Nanobody Variants Against a Nucleotidyltransferase-like Protein

The surface we will look at is a mostly helical patch on a nucleotidyltransferase-like protein from Pseudomonadota, with small contributions from nearby strands and loops. The binder covering it was a nanobody of 117 residues. Nothing here was measured in an experiment: both the structures and the effects on binding are computational predictions.

The target sequence: MTTRLPEERIVAFLQAALQQPPELLGVWLFGSQANGHANAGSDVDLAVLVAGKVDTVRLWEVGQALATELDLDVDLLDLRAASTVTQYQVITTGRRLWQKDAQAALYESAILSDKTELDAARRELLMEVREQGRVYGKP

The starting nanobody: EVQLVESGGGLVQPGRSLTLSCAASGFISSDYVMGWYRQAPGKQRELVAAITYETGFYADSVKGRFTISRDNAKNSIYLQMNSLRPEDTALYYCAALDMDDPGNLYWGQGTQVTVSS

Structure prediction before any mutation:
Amino acid sequence: MTTRLPEERIVAFLQAALQQPPELLGVWLFGSQANGHANAGSDVDLAVLVAGKVDTVRLWEVGQALATELDLDVDLLDLRAASTVTQYQVITTGRRLWQKDAQAALYESAILSDKTELDAARRELLMEVREQGRVYGKP
Amino acid sequence: EVQLVESGGGLVQPGRSLTLSCAASGFISSDYVMGWYRQAPGKQRELVAAITYETGFYADSVKGRFTISRDNAKNSIYLQMNSLRPEDTALYYCAALDMDDPGNLYWGQGTQVTVSS
């Protein structure tokens, strides 16, 4: 019986805070709040997709303002700036809270495809190392 | 500016197959994802399949029946649609998105697929 996050209020806050050009395109919730393992003190893990470049300091400030609003710790990241592994975690362990238009699904699909291709390439490299007996890999 | 031109739509009987093509023209400066959306009358446009390099992603409603592929030399994607059902009837749109510049989603004009007896 965990406290439900006010997801509509979170989205509205982010829309207001990130509505200037470049505009907000999507919001994802991930981590413990998204997977049903949250308790009253759990952090809120959020990712945003924005058209154009978002200043890292500005994004951090928005996250801190939201943390004050919610009285919870907030981790707010720029989905495009995140690593493929992190992007994959957001998409697969989380859920989309809001999207501006149809592109969010295409963006998510590209992340899933990129991770699948990364995993396949890594598997092939490990098989080559084992078969060739090389101790030192090449970059 | 990316321009997308679809072809291959038509009227087919249930259980038959159809291949859609989408050719992209113009220059794309970075990695991009391409995909197929569809819109049935009275419904919202939904993603059907997407591809970046070789690995396709599919909506649950089409998994196992549809296959997306990409030919980088021709700057084109294809949708092989097998075991077509009446519920696959829709206007099919090609879409492209530069992953480094989201917000600039490109659309084709659409090609109609009608599955009926």
């Amino acid at each position: 019986m965990t406290t439900r996050l006010p997801e509509e209020r979170i989205v509205a806050f982010l829309q207001a805070a990130l509505q200037q050009p470049p505009e907000l395109l999507g919001v994802w919730l991930f981590g413990s709040q998204a997977n049903g393992h949250a308790n009253a003190g759990s952090d809120v893990d959020l990712a945003v997709l924005v058209a154009g470049k978002v200043d890292t300091v500005r994004l951090w400030e928005v996250g801190q303002a939201l943390a004050t609003e919610l009285d919870l710790d907030v981790d707010l990241l720029d989905l495009r700036a995140a690593s493929t592994v992190t992007q994959y975690q957001v998409i697969t362990t989380g859920r989309r809270l809001w999207q501006k238009d149809a592109q969010a699904a295409l963006y998510e699909s590209a992340i899933l495809s990129d991770k699948t291709e990364l995993d396949a390439a890594r598997r092939e490299l490990l098989m080559e190392v084992r078969e060739q007996g090389r101790v030192y890999g090449k970059p | 500016e990316v321009q997308l031109v679809e072809s291959g739509g038509g009227l087919v009987q249930p259980g038959r197959s159809l291949t859609l093509s989408c050719a992209a023209s113009g220059f794309i400066s970075s990695d991009y994802v391409m995909g197929w959306y569809r819109q049935a009358p009275g419904k919202q446009r939904e993603l059907v399949a997407a591809i970046t390099y070789e690995t396709g992603f599919y909506a649950d409603s089409v998994k196992g029946r549809f296959t997306i592929s990409r030919d980088n030399a021709k700057n084109s994607i294809y949708l092989q649609m097998n075991s077509l059902r009446p519920e696959d009837t829709a206007l099919y749109y090609c879409a492209a998105l530069d992953m480094d510049d989201p917000g600039n989603l490109y659309w084709g004009q659409g090609t109609q697929v009608t599955v009926s007896s």

Residues are numbered sequentially along each chain, without an antibody numbering scheme. Most of the site ran from target A102 to E117. The nanobody's framework residues Y37, L47 and W107 covered the beginning of that stretch, V33 in CDR1 lay over the middle, and CDR2 met the more polar end. CDR3 lay against target Q103 and Y107 and reached across to target L25, L49 and R80.

Each step was made on the best design so far, the current lead, and compared with it. At first, that was the starting nanobody.

In the first step, a change was made to the binder's CDR2: F57->Y. The predicted outcome for binding was essentially no change. The phenylalanine had rested against target S109 and L112, and the tyrosine did the same. Its added hydroxyl found no hydrogen-bond partner on the target, and the lead kept F57.

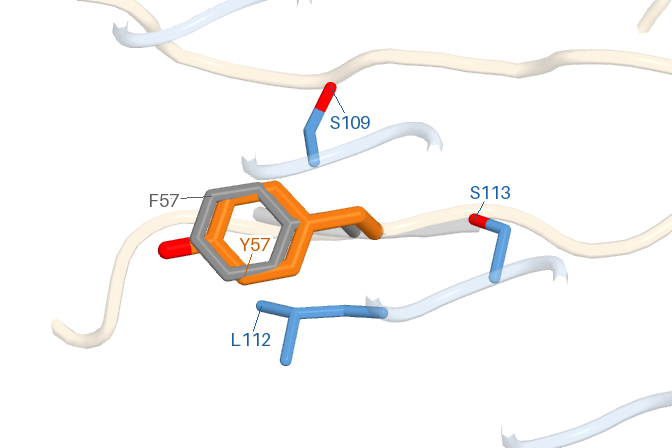
F57->Y beside target S109, L112 and S113, with the old side chain in gray, the new one in orange and the target's residues in blue. Throughout, dashed lines are the polar contacts of just the one model drawn; the text goes by what most predictions agree on, which may be fewer bonds.

Next came M99->L in CDR3, and the computed call was no real difference. Leucine preserved the methionine's contacts with target Y107 and A110, as one might expect from a hydrophobic side chain of similar size. Nearby, binder P102 lost touch with target L49 and Y107 at no evident cost. The substitution was not carried forward.

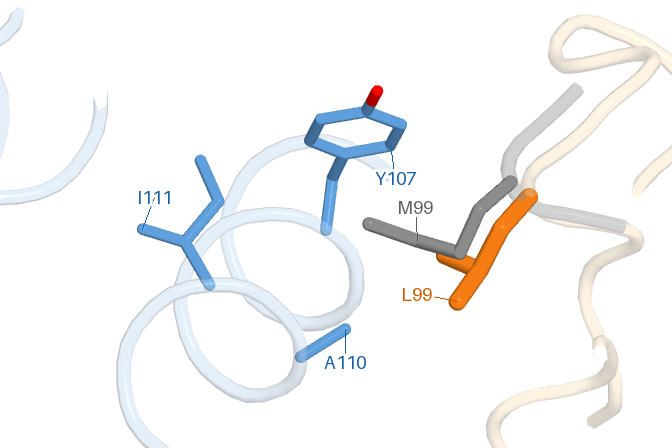
M99->L with target Y107, A110 and I111.

In the V33->I + L97->E + G103->R variant, the modelled bond with the target was far weaker than in the current lead. The complex could not be placed reliably, so we have only the old contacts to reason from. Binder V33 had touched target L106 and A110, binder L97 had lain against target Q103 and Y107, and the backbone of binder G103 had hydrogen-bonded to target Q103. Adding charge and bulk to these close contacts may have been costly, but no single substitution can be blamed. All were dropped.

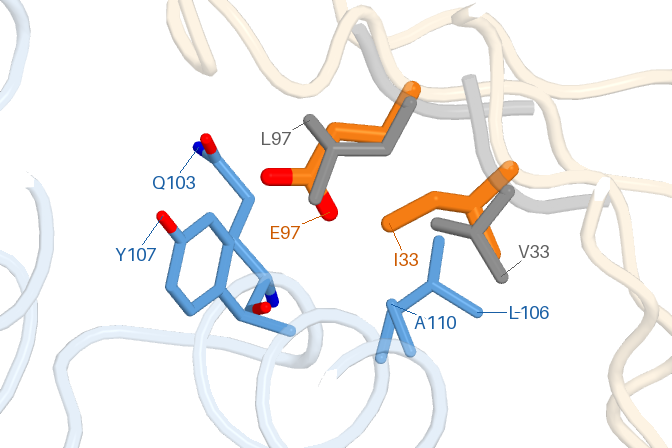
L97->E and V33->I among target Q103, L106, Y107 and A110.

For the T55->A + L97->P + D100->S variant, the predicted strength of binding shrank sharply, and the lead stood. In CDR2, T55 had fitted against target S113, T116 and E117, while in CDR3 the backbone of D100 had bonded to target R80. No trustworthy structure showed what became of those contacts. Proline at binder position 97 could have both removed the leucine's packing and distorted the loop, though this step did not test it alone.

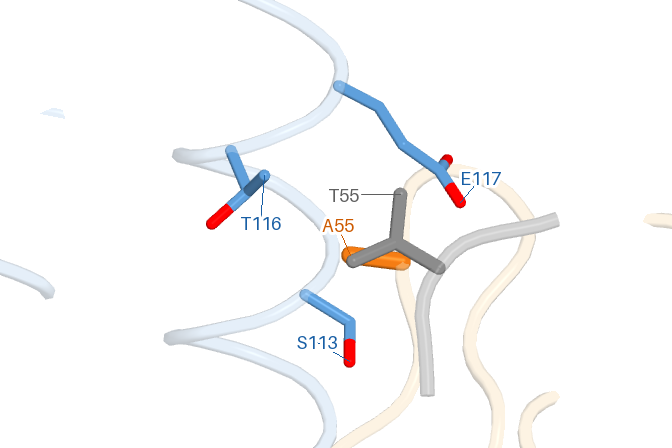
T55->A, laid onto the earlier design's pose, near target S113, T116 and E117.

The sequence containing T55->R was predicted to bind with about the same tightness. Arginine only grazed target S113 and T116, and the backbone hydrogen bonds from this position disappeared, as did the one from binder G103. Binder E54 also came near the like charge of target E117. New contacts, from binder L97 to target L106 and from binder L105 to target D101, may have compensated. The lead kept its threonine.

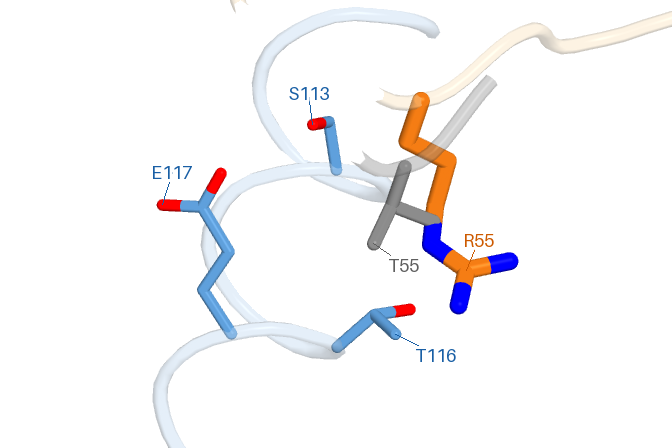
T55->R alongside target S113, T116 and E117.

Then a change was made in CDR1: V33->W. The computed outcome was a steep decline in binding, and it was set aside. Valine had sat against target L106 and A110, in the middle of the site. Tryptophan gave no dependable bound arrangement. It is hydrophobic too, so the likely trouble was size, with a double ring occupying space that had suited a short, branched side chain.

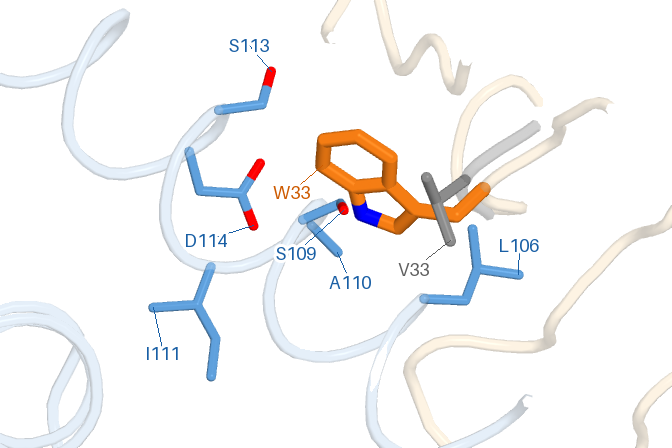
V33->W with target residues including L106, S109, A110 and S113.

For G103->A, in CDR3, the predicted call was about even. Alanine brushed target L25, A51 and Q103, but lacked the glycine's backbone hydrogen bond to that glutamine. Packing shifted elsewhere, with binder L97 and L105 gaining contacts while binder L47 and P102 lost some. A methyl group seemed tolerable here without offering any advantage, and glycine stayed.

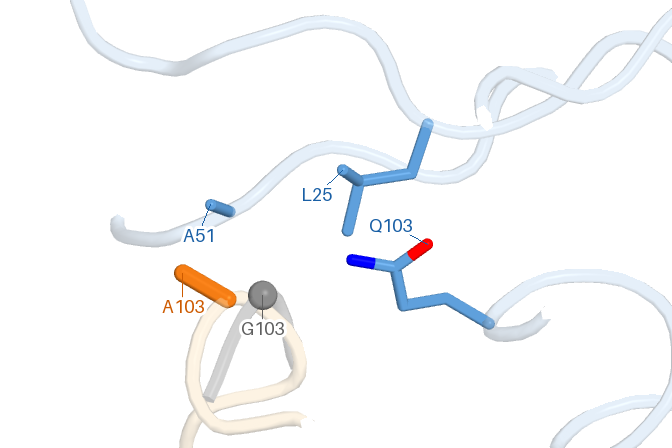
G103->A in the binder, near target L25, A51 and Q103.

In the V33->Y variant, the bond with the target was expected to be much weaker than in the current lead. The valine's fit against target L106 and A110 gave way to a complex too uncertain to interpret. Tyrosine and tryptophan had now each had this effect alone, which strengthened the inference that there was little room for a large ring. Valine was retained.

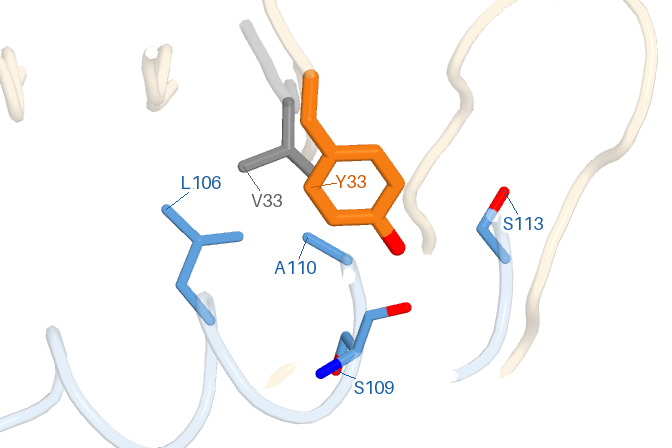
V33->Y with target L106, S109, A110 and S113.

For the G35->R variant, the modelled strength of binding fell a long way. This CDR1 glycine had made only glancing contact with target L106, and the arginine version could not be positioned with confidence. A glycine with little contact may still matter because it leaves space. A long, charged side chain probably fitted poorly beside the target's leucine, and the lead was unchanged.

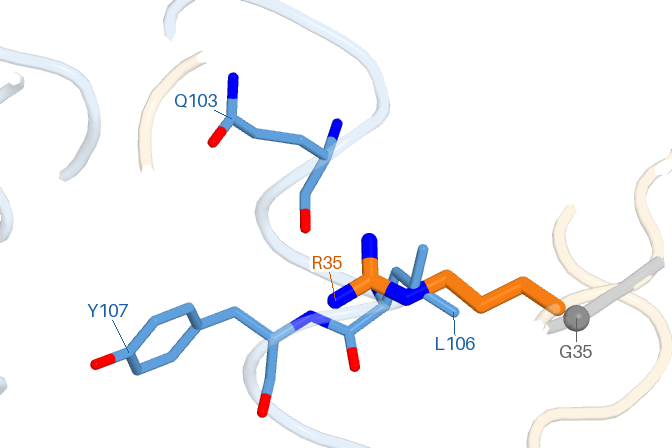
G35->R, superimposed on the earlier design's pose, with target Q103, L106 and Y107.

The sequence containing G56->Y + F57->Y + L105->W was predicted to bind far more loosely and was discarded. Binder G56 had just reached target S113, and binder L105 had leaned on target Q103; their replacements could not be located reliably. Since F57->Y alone had been neutral, suspicion falls on the extra bulk at binder position 56 or 105, or on the combination.

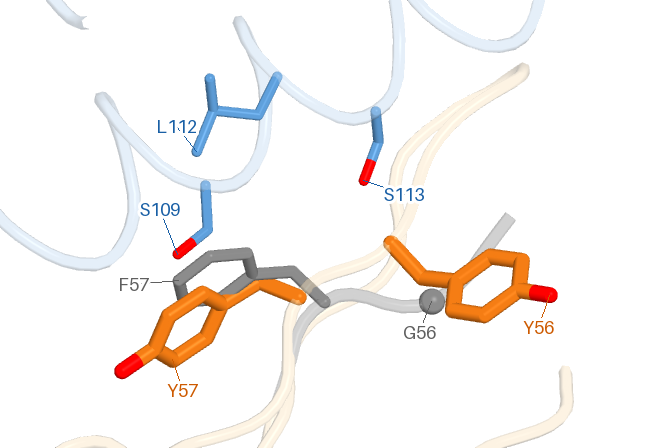
F57->Y and G56->Y, laid onto the earlier design's pose, beside target S109, L112 and S113.

Another change was made to CDR3: M99->I. The predicted outcome was no appreciable change in binding. Isoleucine held on to target Y107 but no longer met A110, and binder T55 lost its backbone hydrogen bond to target S113. Together with the leucine result, this suggested that position 99 accepted several hydrophobic shapes. Methionine remained in the lead.

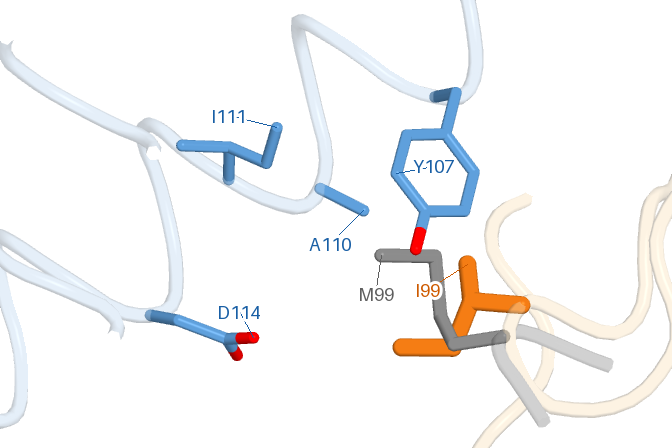
M99->I with target Y107, A110, I111 and D114.

For A50->F, in CDR2, the computed call was much worse. The alanine had lightly touched target L106 and S109, which might suggest a gap to fill. With phenylalanine, however, no credible bound structure emerged. Whatever space existed was probably too small for a ring, and the lead kept alanine.

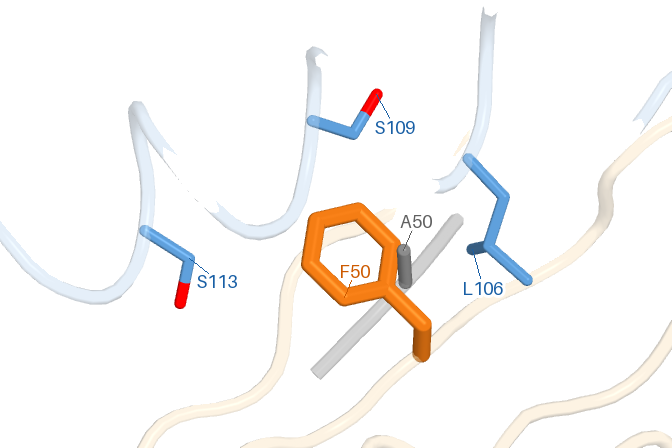
A50->F near target L106, S109 and S113.

In the T52->F variant, the predicted bond with the target was stronger than in the current lead. Threonine at this CDR2 position had contacted only target A110. Phenylalanine kept that contact and extended along the helix to S113 and D114, although binder P102 lost its contact with target L49. Here a ring apparently had room to lie against the target and cover more surface. This variant became the current lead.

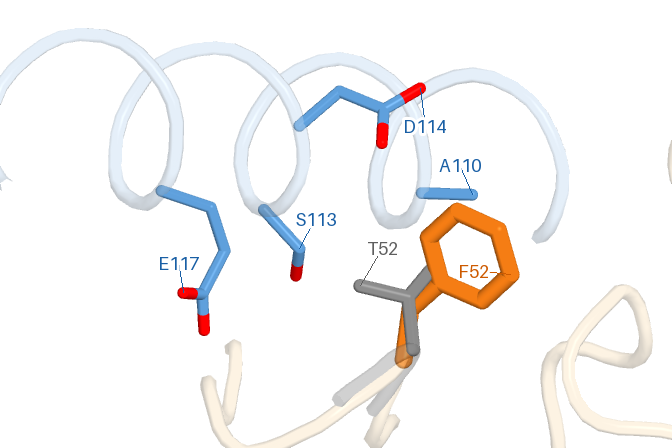
T52->F with target A110, S113, D114 and E117.

For the F57->N variant, built on that lead, the computed strength of binding grew. The phenylalanine had simply rested on target S109 and L112. Asparagine still touched L112, and it also hydrogen-bonded to the target's backbone at S109 and to target S113. Its short amide seems to have put polar groups where they could be used, which the distant hydroxyl of tyrosine had not done. N57 was carried forward with F52.

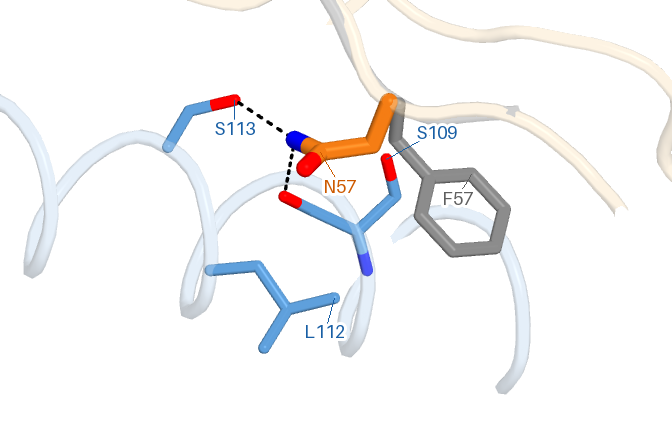
F57->N beside target S109, L112 and S113.

The sequence containing G103->Q was modelled as binding more loosely. The new glutamine reached target A51, but the backbone hydrogen bond to target Q103 was gone. Binder L47 also lost target L106, while binder L105 gained target D101. Alanine had shown those same losses without a penalty in the earlier lead, so they do not fully explain the result. The longer side chain may have been harder for the loop to accommodate, and glycine stayed.

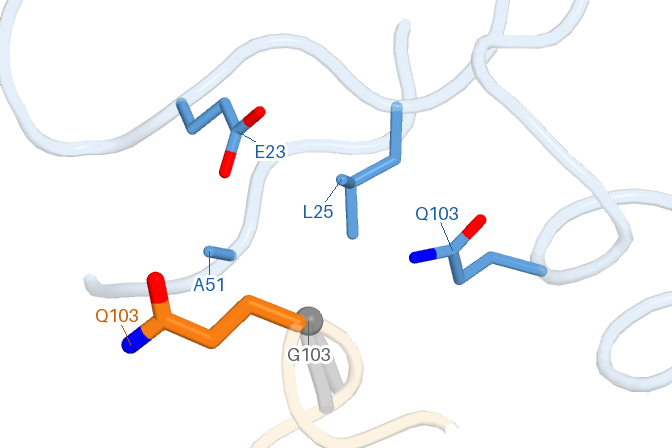
G103->Q in the binder, with target E23, L25, A51 and Q103.

A combined change was then made to the binder: T55->R + G56->P + L105->S. The predicted outcome was a large decline in binding, despite some attractive contacts. Binder R55 formed a salt bridge with target D114, P56 skimmed target S113, and binder S105 hydrogen-bonded to target Q103.

Against that, the threonine's hydrogen bond to target E117 and the leucine's contact with target A102 were lost. Binder F52 came away from target S113, binder N57 from target L112, and binder G103 lost its backbone bond. Proline may have reshaped CDR2, but the substitutions cannot be separated here, and none was kept.

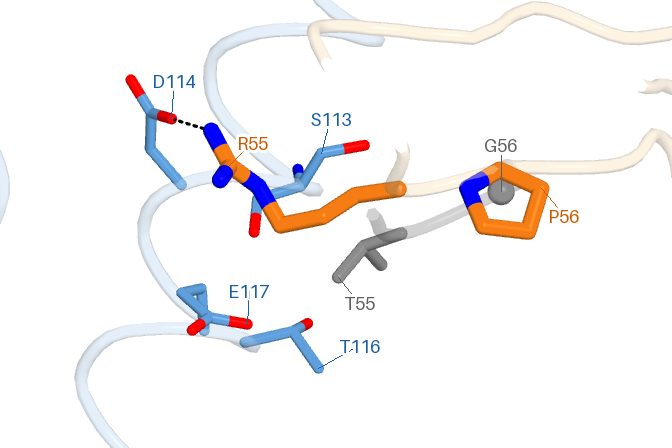
T55->R and G56->P with target S113, D114, T116 and E117.

For D31->S + Y32->F + Y53->R, the predicted call was better, and all three were adopted. Positions 31 and 32, in CDR1, had no consistent contact with the target before or after. In CDR2, Y53 had only grazed target D114 and E117, whereas arginine formed a salt bridge with D114 and lay against E117. The backbones of binder E54 and T55 also regained hydrogen bonds to target E117, and T55 packed against it again. A positive charge beside these acidic residues is a plausible explanation, though Y53->R was never tested alone.

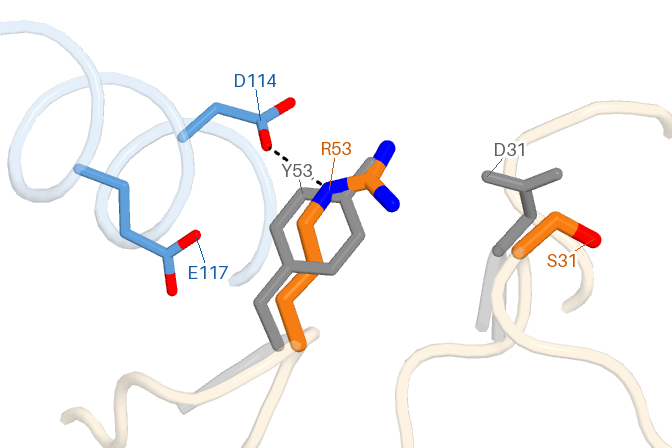
Y53->R and D31->S, with target D114 and E117.

That variant was the best of the series. It carried D31->S + Y32->F + T52->F + Y53->R + F57->N, and its predicted binding was far better than that of the starting nanobody, with a confidently modelled interface.

Its sequence: EVQLVESGGGLVQPGRSLTLSCAASGFISSSFVMGWYRQAPGKQRELVAAIFRETGNYADSVKGRFTISRDNAKNSIYLQMNSLRPEDTALYYCAALDMDDPGNLYWGQGTQVTVSS

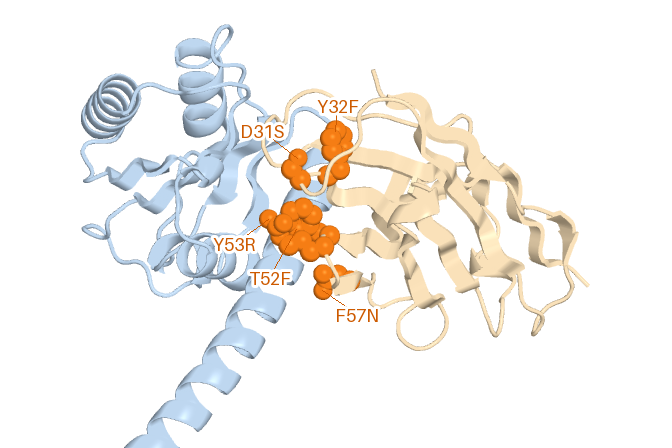
The whole final complex, with the target in pale blue, the binder in pale orange and the side chains that differ from the start as orange spheres.

So what did this target want from a binder? Around target L106 and A110, the predictions favored keeping the compact binder residues V33, G35 and A50, with Y37 and L47 supplying framework contacts. Over target Y107, the best design retained hydrophobic L97, M99 and P102, and leucine or isoleucine served about equally well at 99. Binder position 103 appeared best kept small.

The predicted gains centered on CDR2, facing target S109 through E117. There the models favored an aromatic ring at binder position 52, a short hydrogen-bonding amide at 57 and, less certainly, a positive side chain at 53 near target D114 and E117.

The predictions argued against large rings at binder positions 33 and 50, arginine at 35 and glutamine at 103. They also disfavored combinations that put charge or proline at 97, or that replaced binder G56 and L105 together, although those effects were not isolated. Overall, they favored a binder that stayed compact over the hydrophobic middle of the site and offered matching shape, hydrogen bonds and charge to its polar end.